Biochemist: The target is the protein with UniProt accession Q9ZU90: MKTELEEEEEEEWRSVHEVLLIVLPYLHSLFELLSMIRVSRSLRDAIRDETALWTKLVIEPPLSSRLTDDILSEFSSKSAGKLKTLILRQCLMVTNKGLRRVVDANPLITKIIVPGCSGLTPEGIMECVESLSKNNHKLETLHINGVNGFTKQHLSALYTYLSSEGTIDLEVCPKCDEVRMIPSCSRESCNQKQRKCRGCWLCIPRCAECAVCLVGSDTESQEAACGNDDVLCLECWLVLPKCRFCNKPYCTNHSSRRHEIAITDAASRPSFECEACYYRAGTNPYEVDYQI

The starting minibinder is: TDQERINDYMQEANELQDEGNYELAVLMFFLAIFISREHNDKTMVAQIYNRLATLFSQMGNHELAIWWYRFALDVATELGDQETIEDVRDELERIKSQHE

Predicted structure:
Amino acid sequence: MKTELEEEEEEEWRSVHEVLLIVLPYLHSLFELLSMIRVSRSLRDAIRDETALWTKLVIEPPLSSRLTDDILSEFSSKSAGKLKTLILRQCLMVTNKGLRRVVDANPLITKIIVPGCSGLTPEGIMECVESLSKNNHKLETLHINGVNGFTKQHLSALYTYLSSEGTIDLEVCPKCDEVRMIPSCSRESCNQKQRKCRGCWLCIPRCAECAVCLVGSDTESQEAACGNDDVLCLECWLVLPKCRFCNKPYCTNHSSRRHEIAITDAASRPSFECEACYYRAGTNPYEVDYQI
Amino acid sequence: TDQERINDYMQEANELQDEGNYELAVLMFFLAIFISREHNDKTMVAQIYNRLATLFSQMGNHELAIWWYRFALDVATELGDQETIEDVRDELERIKSQHE
Repeated sequence: MKTELEEEEEEEWRSVHEVLLIVLPYLHSLFELLSMIRVSRSLRDAIRDETALWTKLVIEPPLSSRLTDDILSEFSSKSAGKLKTLILRQCLMVTNKGLRRVVDANPLITKIIVPGCSGLTPEGIMECVESLSKNNHKLETLHINGVNGFTKQHLSALYTYLSSEGTIDLEVCPKCDEVRMIPSCSRESCNQKQRKCRGCWLCIPRCAECAVCLVGSDTESQEAACGNDDVLCLECWLVLPKCRFCNKPYCTNHSSRRHEIAITDAASRPSFECEACYYRAGTNPYEVDYQI
Repeated sequence: TDQERINDYMQEANELQDEGNYELAVLMFFLAIFISREHNDKTMVAQIYNRLATLFSQMGNHELAIWWYRFALDVATELGDQETIEDVRDELERIKSQHE
């Protein structure tokens, strides 16, 4: 009796372990890993023994909108001090204190990638990087675009904490002399050495989708549905889905603003109404055929 | 054939879940997710998130069930799948009222 049950459990366990090894390289986020450890003690123990899994923490939308300092601390504690790469995308509720807790608990971090985390400040970043620099540790990557208030002095000091090959995603804009992100331009007629298109988003008009510059050309920019004077290059405009009424597209980052139109239309493509057209027609969606 | 592999993994995962073999069911669902993501098949990804949420609810882990339902809801909202949105919202409210 006992032996037969043990044999069946051993066979099931071996099959689970074999499949787990196939799954591990493809895990997208730490939350997927943490979900699997809550399934069974056998799966938790197998995952615990795979040390490569505990070196990277990635939090991004949609989970990032729910991430507080306390939740961040809970997730990062699973790495048991082995974390090397921390990626937080658009985690608006994370503060300097929350970031500092993770950094203090994980002295081996070499990559901090925190774009759009507007709850962080230059002073908070400086404190984290200074804390990591103890014991001759060198940071390899620091992506902090979206944190406001960096100065040239901050940038110079940050580079003293990086390895010789280390990178920061901010630099001094050659047009406005402010510390900004300078997007790459993929236009063949441009290259990063040409001063004319090299500049930040405030100084150089760019496609909201692909960031190519929209200067020095008779090629007209195309209007986006996104608002705030967002524009698109012709190539992106042509491929992005358009509002059924005004023929303007959203960029990918704003695609959640679409109002889906009922599929009873004979069109083969999905169709939507942008916010501007939706609200111009009123609050009742059944009045969408209002003519002007 | 990748669509056939997804369907096979989903069918096997559903059968394993019904048998209570949650360890293998979760792993089969993740195999299906990885192929679905490579093909940008968001409809399938939302279905698998929903199945994972149901699996964790059956296991009594309502905290994880709520998170997987929220992921399913986010993808269904992006797709404009109103039926899935309402079904997932109903499940979230049921769990919140009972177990929060």

Structural biologist: Every structure and binding outcome here is a prediction, with no experimental measurement behind it.

Biochemist: The first mutant changes binder Phe71 to Trp and Glu86 to Gln. Phe71, in helix 4, rests on target Phe31 and Pro62, while Glu86, in helix 5, makes no lasting contact. Should I worry about binding?

Structural biologist: No, predicted binding is about the same, so the starting design remains our reference. Trp71 keeps target Phe31 but loses Pro62, so the larger ring seems to add nothing.

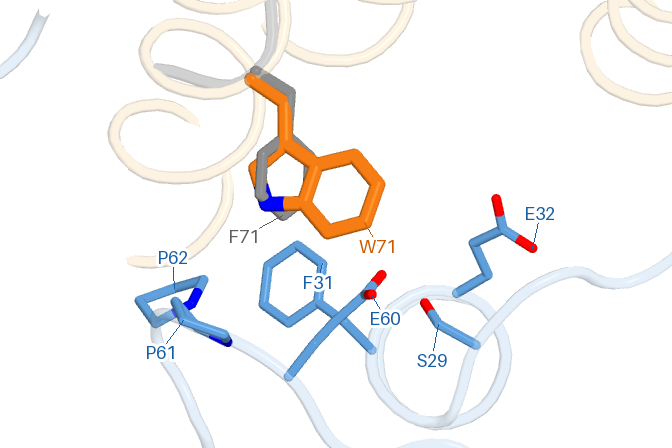
Phe71 to Trp and Glu86 to Gln, with old side chains gray, new ones orange, and target residues, including Phe31 and Pro62, blue. In every panel, a dashed line is a polar contact in that particular model; the text goes by what most predictions agree on, which may be fewer bonds.

Biochemist: Should Gln82 to Asp with Glu86 to Gln bind worse than the reference? Neither helix 5 residue steadily touches the target.

Structural biologist: No, it is predicted to bind slightly better and becomes the reference. Asp82 only grazes target Pro270 and Gln86 stays free, so the contacts don't explain the gain.

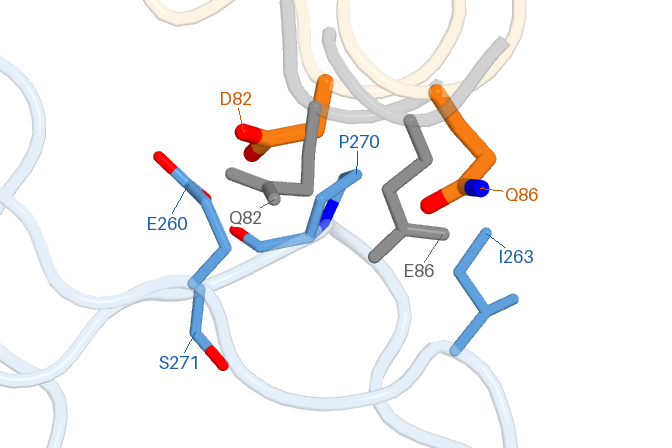
Gln82 to Asp and Glu86 to Gln, with target Glu260, Ile263 and Pro270.

Biochemist: Is Asp82 to Gln with Gln86 to Phe bad news? Only Asp82 reaches the target, brushing its Pro270.

Structural biologist: Neither good nor bad, by prediction. Gln82 skims target Glu260, Pro270 and Ser271, and Phe86 finds no steady partner.

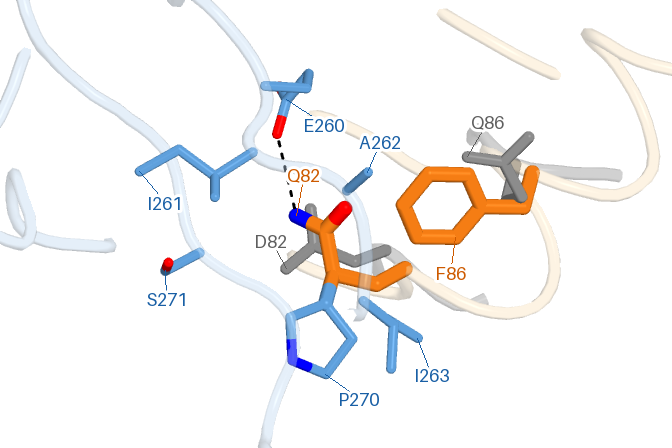
Asp82 to Gln and Gln86 to Phe, with target Glu260, Pro270 and Ser271.

Biochemist: Describe the effect of Asn61 to Asp, in a loop, with Asp82 to Gln. The old residues lightly touch target Arg38 and Pro270, respectively.

Structural biologist: Predicted affinity holds steady. Binder Asp61 and Glu63 form salt bridges with target Arg38, and Gln82 meets target Ile263. The bridges may barely repay the cost of shedding water.

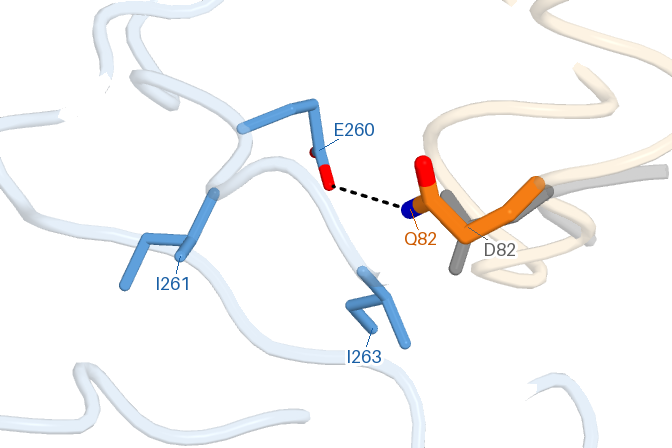
Asp82 to Gln, with target Glu260, Ile261 and Ile263.

Biochemist: Might Arg70 to Leu with Asp82 to Gln wreck binding? Arg70, in helix 4, has no stable contact, and Asp82 grazes target Pro270.

Structural biologist: No, modelled binding hardly moves. Leu70 stays unengaged. Gln82 lies against target Glu260 and Ile263 and hydrogen-bonds to the Ser271 backbone, without evident benefit.

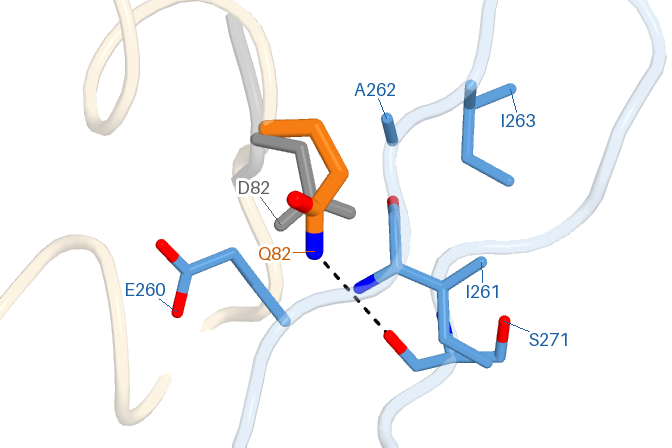
Asp82 to Gln, with target Glu260, Ile263 and Ser271.

Biochemist: Should Leu52 to Met with Asp82 to Gln bind worse? Leu52, in helix 3, is off the interface, and Asp82 still brushes target Pro270.

Structural biologist: No, it is expected to roughly match the reference, which stays. Met52 gains no contact, and Gln82 just reaches target Ile263 and Arg269. Its changing partners suggest a loose edge of the interface.

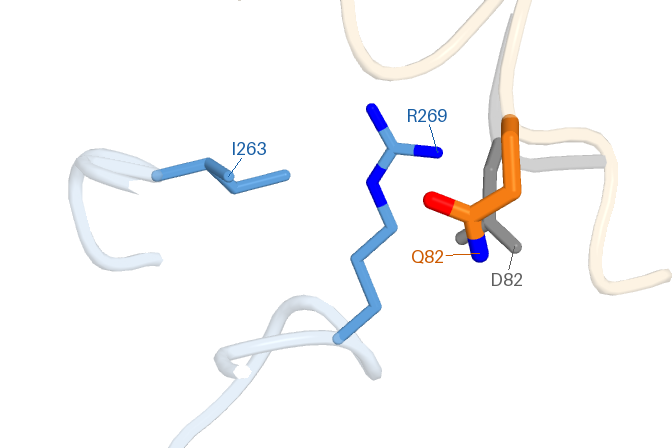
Asp82 to Gln, with target Ile263 and Arg269.

Biochemist: Is Thr77 to Asp with Asp82 to Gln bad news? Thr77, in helix 4, leans on target Arg258, while Asp82 skims target Pro270.

Structural biologist: No, the prediction is slightly better, making this the reference. Asp77 sits against target Arg258, and Gln82 against target Arg269 and Pro270. An acid beside arginine may help, although target Glu260 is close enough to repel it, and neither mutation is isolated here.

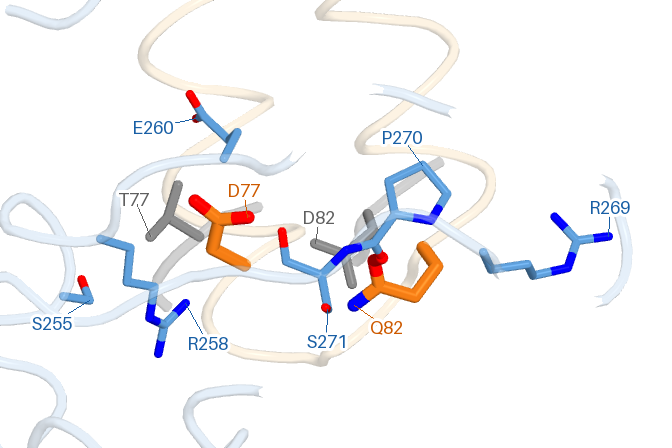
Thr77 to Asp and Asp82 to Gln, with target Arg258, Glu260, Arg269 and Pro270.

Biochemist: Describe the effect of Asn61 to Glu, Leu64 to Phe and Ile66 to Glu. Asn61 grazes target Arg38. In helix 4, Leu64 contacts target Phe31, Ser35 and Arg38, while Ile66 has no steady partner.

Structural biologist: Predicted affinity rises, and all three carry forward. Glu61 forms a salt bridge with target Arg38, Phe64 keeps leucine's contacts and adds target Leu34, and Glu66 stays free. Charge pairing and fuller packing plausibly help, but their shares can't be separated.

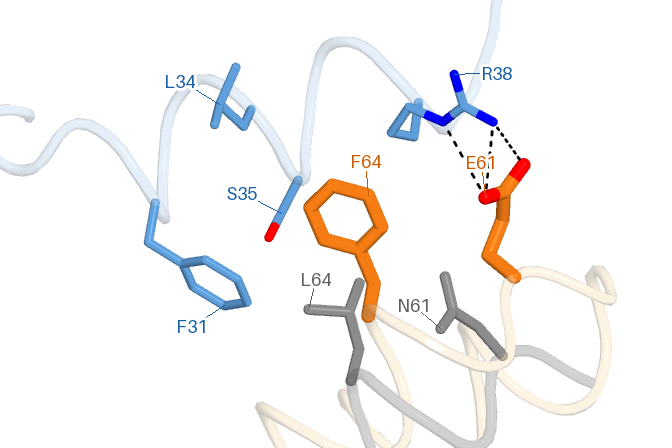
Leu64 to Phe and Asn61 to Glu, with target Phe31, Leu34, Ser35 and Arg38.

Biochemist: Should I worry about Phe30 to Ile? That helix 2 ring lies on target Glu32 and Met36.

Structural biologist: No, it is predicted to enhance binding and becomes the reference. Ile30 keeps target Met36, leaves Glu32, and reaches Val23 and Leu27. The compact, branched side chain probably fits this hydrophobic patch better, though neighboring contacts also rearrange.

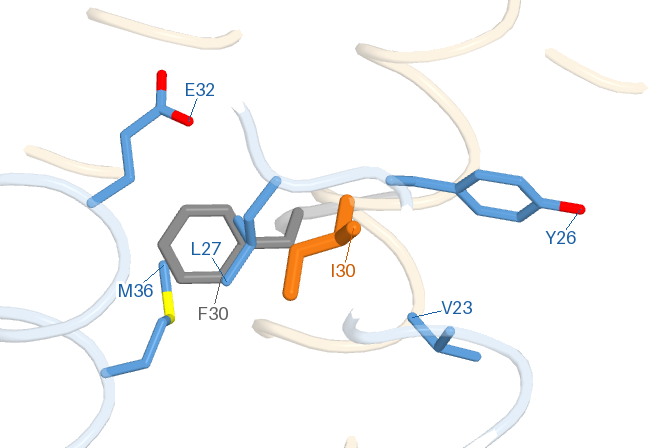
Phe30 to Ile, with target Val23, Leu27, Glu32 and Met36.

Biochemist: Should Ile30 to Phe, Ile85 to Phe and Lys96 to Glu together bind worse? Ile30 touches target Val23, Leu27 and Met36; the other two, in helix 5, lack steady contacts.

Structural biologist: Yes, predicted binding is worse than the reference, and the pose shifts. Phe30 keeps those partners and adds target Glu32, Phe85 meets target Glu260 and Pro270, and Glu96 stays free. Ring bulk at position 30 may be responsible, but this mutant alone can't establish that.

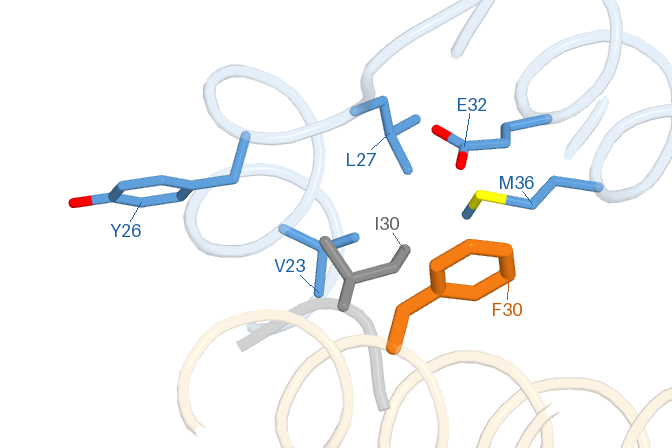
Ile30 to Phe, with target Val23, Leu27, Glu32 and Met36.

Biochemist: Is Glu23 to Gln with Arg89 to Phe bad news? Glu23, in helix 2, hydrogen-bonds to target Ser40 and touches Leu43. Arg89, in helix 5, forms a salt bridge with target Glu260, near target Arg258.

Structural biologist: Probably, according to the prediction, so the reference stays. Gln23 keeps the hydrogen bond but loses target Leu43. Phe89 lies against target Glu260, Ile263 and Pro270 but cannot pair charges. That loss may matter, though either mutation could contribute.

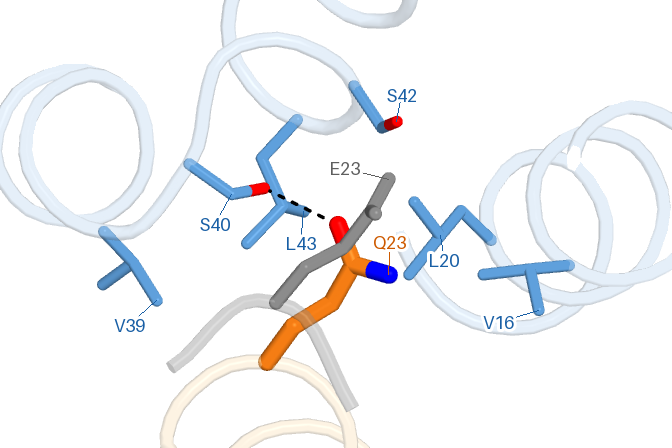
Glu23 to Gln, with target Ser40 and Leu43.

Biochemist: Describe the effect of Lys96 to Glu alone, where the lysine has no lasting target contact.

Structural biologist: Predicted affinity holds steady. Glu96 is also off the interface, which probably explains why reversing the charge matters little.

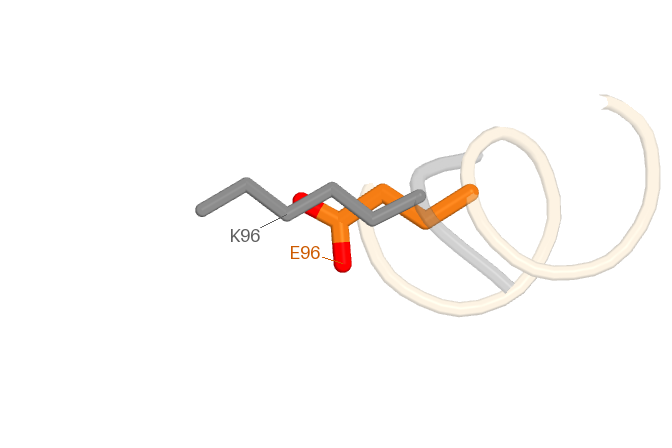
Lys96 to Glu, with no target residue close enough to draw.

Biochemist: Might Ile85 to Phe alone wreck binding? Ile85 doesn't steadily touch the target.

Structural biologist: No, it seems to leave predicted binding alone, although Phe85 reaches target Pro270. With this and Lys96 to Glu each neutral, Ile30 to Phe is the likeliest cause of that triple mutant's decline.

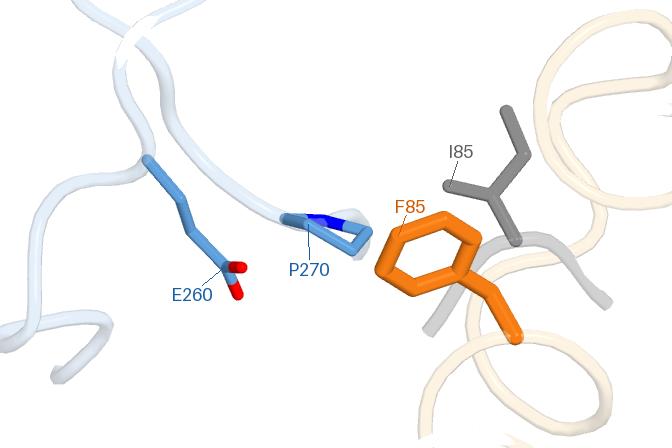
Ile85 to Phe, with target Glu260 and Pro270.

Biochemist: Should Asp77 to Thr with Ile85 to Phe bind worse? Asp77 now forms a salt bridge with target Arg258, and Ile85 is unengaged.

Structural biologist: No, it is computed to bind about like the reference. Thr77 rests on target Pro241 and Arg258, and Phe85 on target Glu260, Ile263 and Pro270. Added packing may offset the salt bridges lost at binder positions 77 and 89.

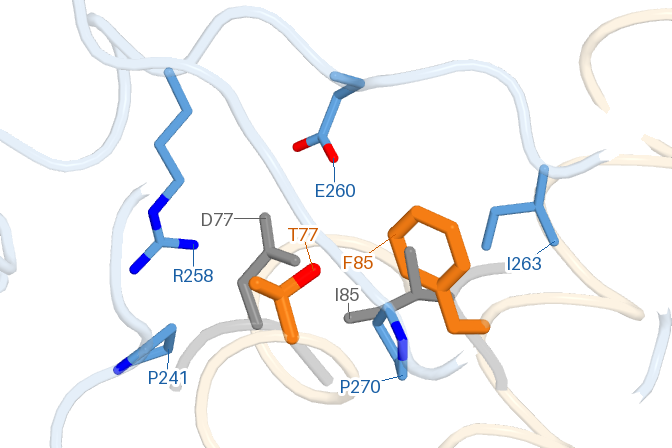
Asp77 to Thr and Ile85 to Phe, with target Pro241, Arg258, Glu260, Ile263 and Pro270.

Biochemist: Which design is best overall?

Structural biologist: The one carrying Phe30 to Ile, Asn61 to Glu, Leu64 to Phe, Ile66 to Glu, Thr77 to Asp and Glu86 to Gln. It is predicted to bind far better than the start, with a confidently modelled interface: TDQERINDYMQEANELQDEGNYELAVLMFILAIFISREHNDKTMVAQIYNRLATLFSQMGEHEFAEWWYRFALDVADELGDQETIQDVRDELERIKSQHE

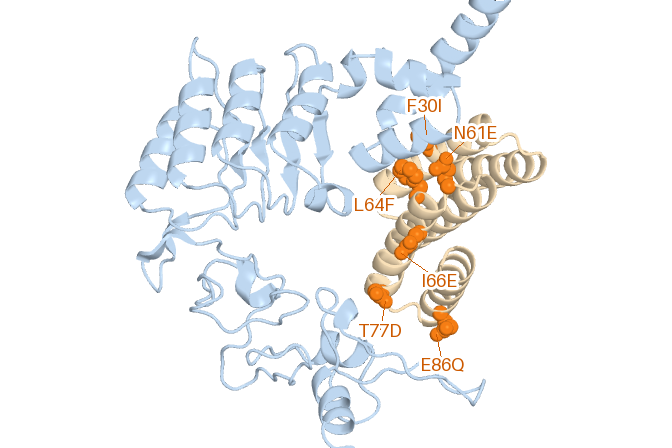
The final complex, with the target pale blue, the binder pale orange and the changed side chains as orange spheres.

Biochemist: What does this target want from a binder?

Structural biologist: The predictions favor a hydrophobic center. Binder Val26, Leu27, Ile30, Leu31 and Phe34 cover the patch around target Val23, Tyr26 and Met36, and the clearest single lesson is isoleucine over phenylalanine at position 30. Binder Phe56 and Met59 cover target Val39, while aromatic Phe64, Trp67, Trp68 and Phe71 surround target Phe31.

At the rim, they favor complementary polar groups: binder Glu23 with target Ser40, Arg37 with target Glu32, Glu61 with target Arg38, Glu63 with target Arg66, and Arg89 with target Glu260. Binder Asp77 suits target Arg258 but appears replaceable, and a new salt bridge doesn't guarantee a gain.

They argue against restoring binder Phe30 and, less firmly, against removing the charges at 23 and 89 together. Extra aromatic bulk at 71, 85 or 86 brings no predicted benefit in these mutants.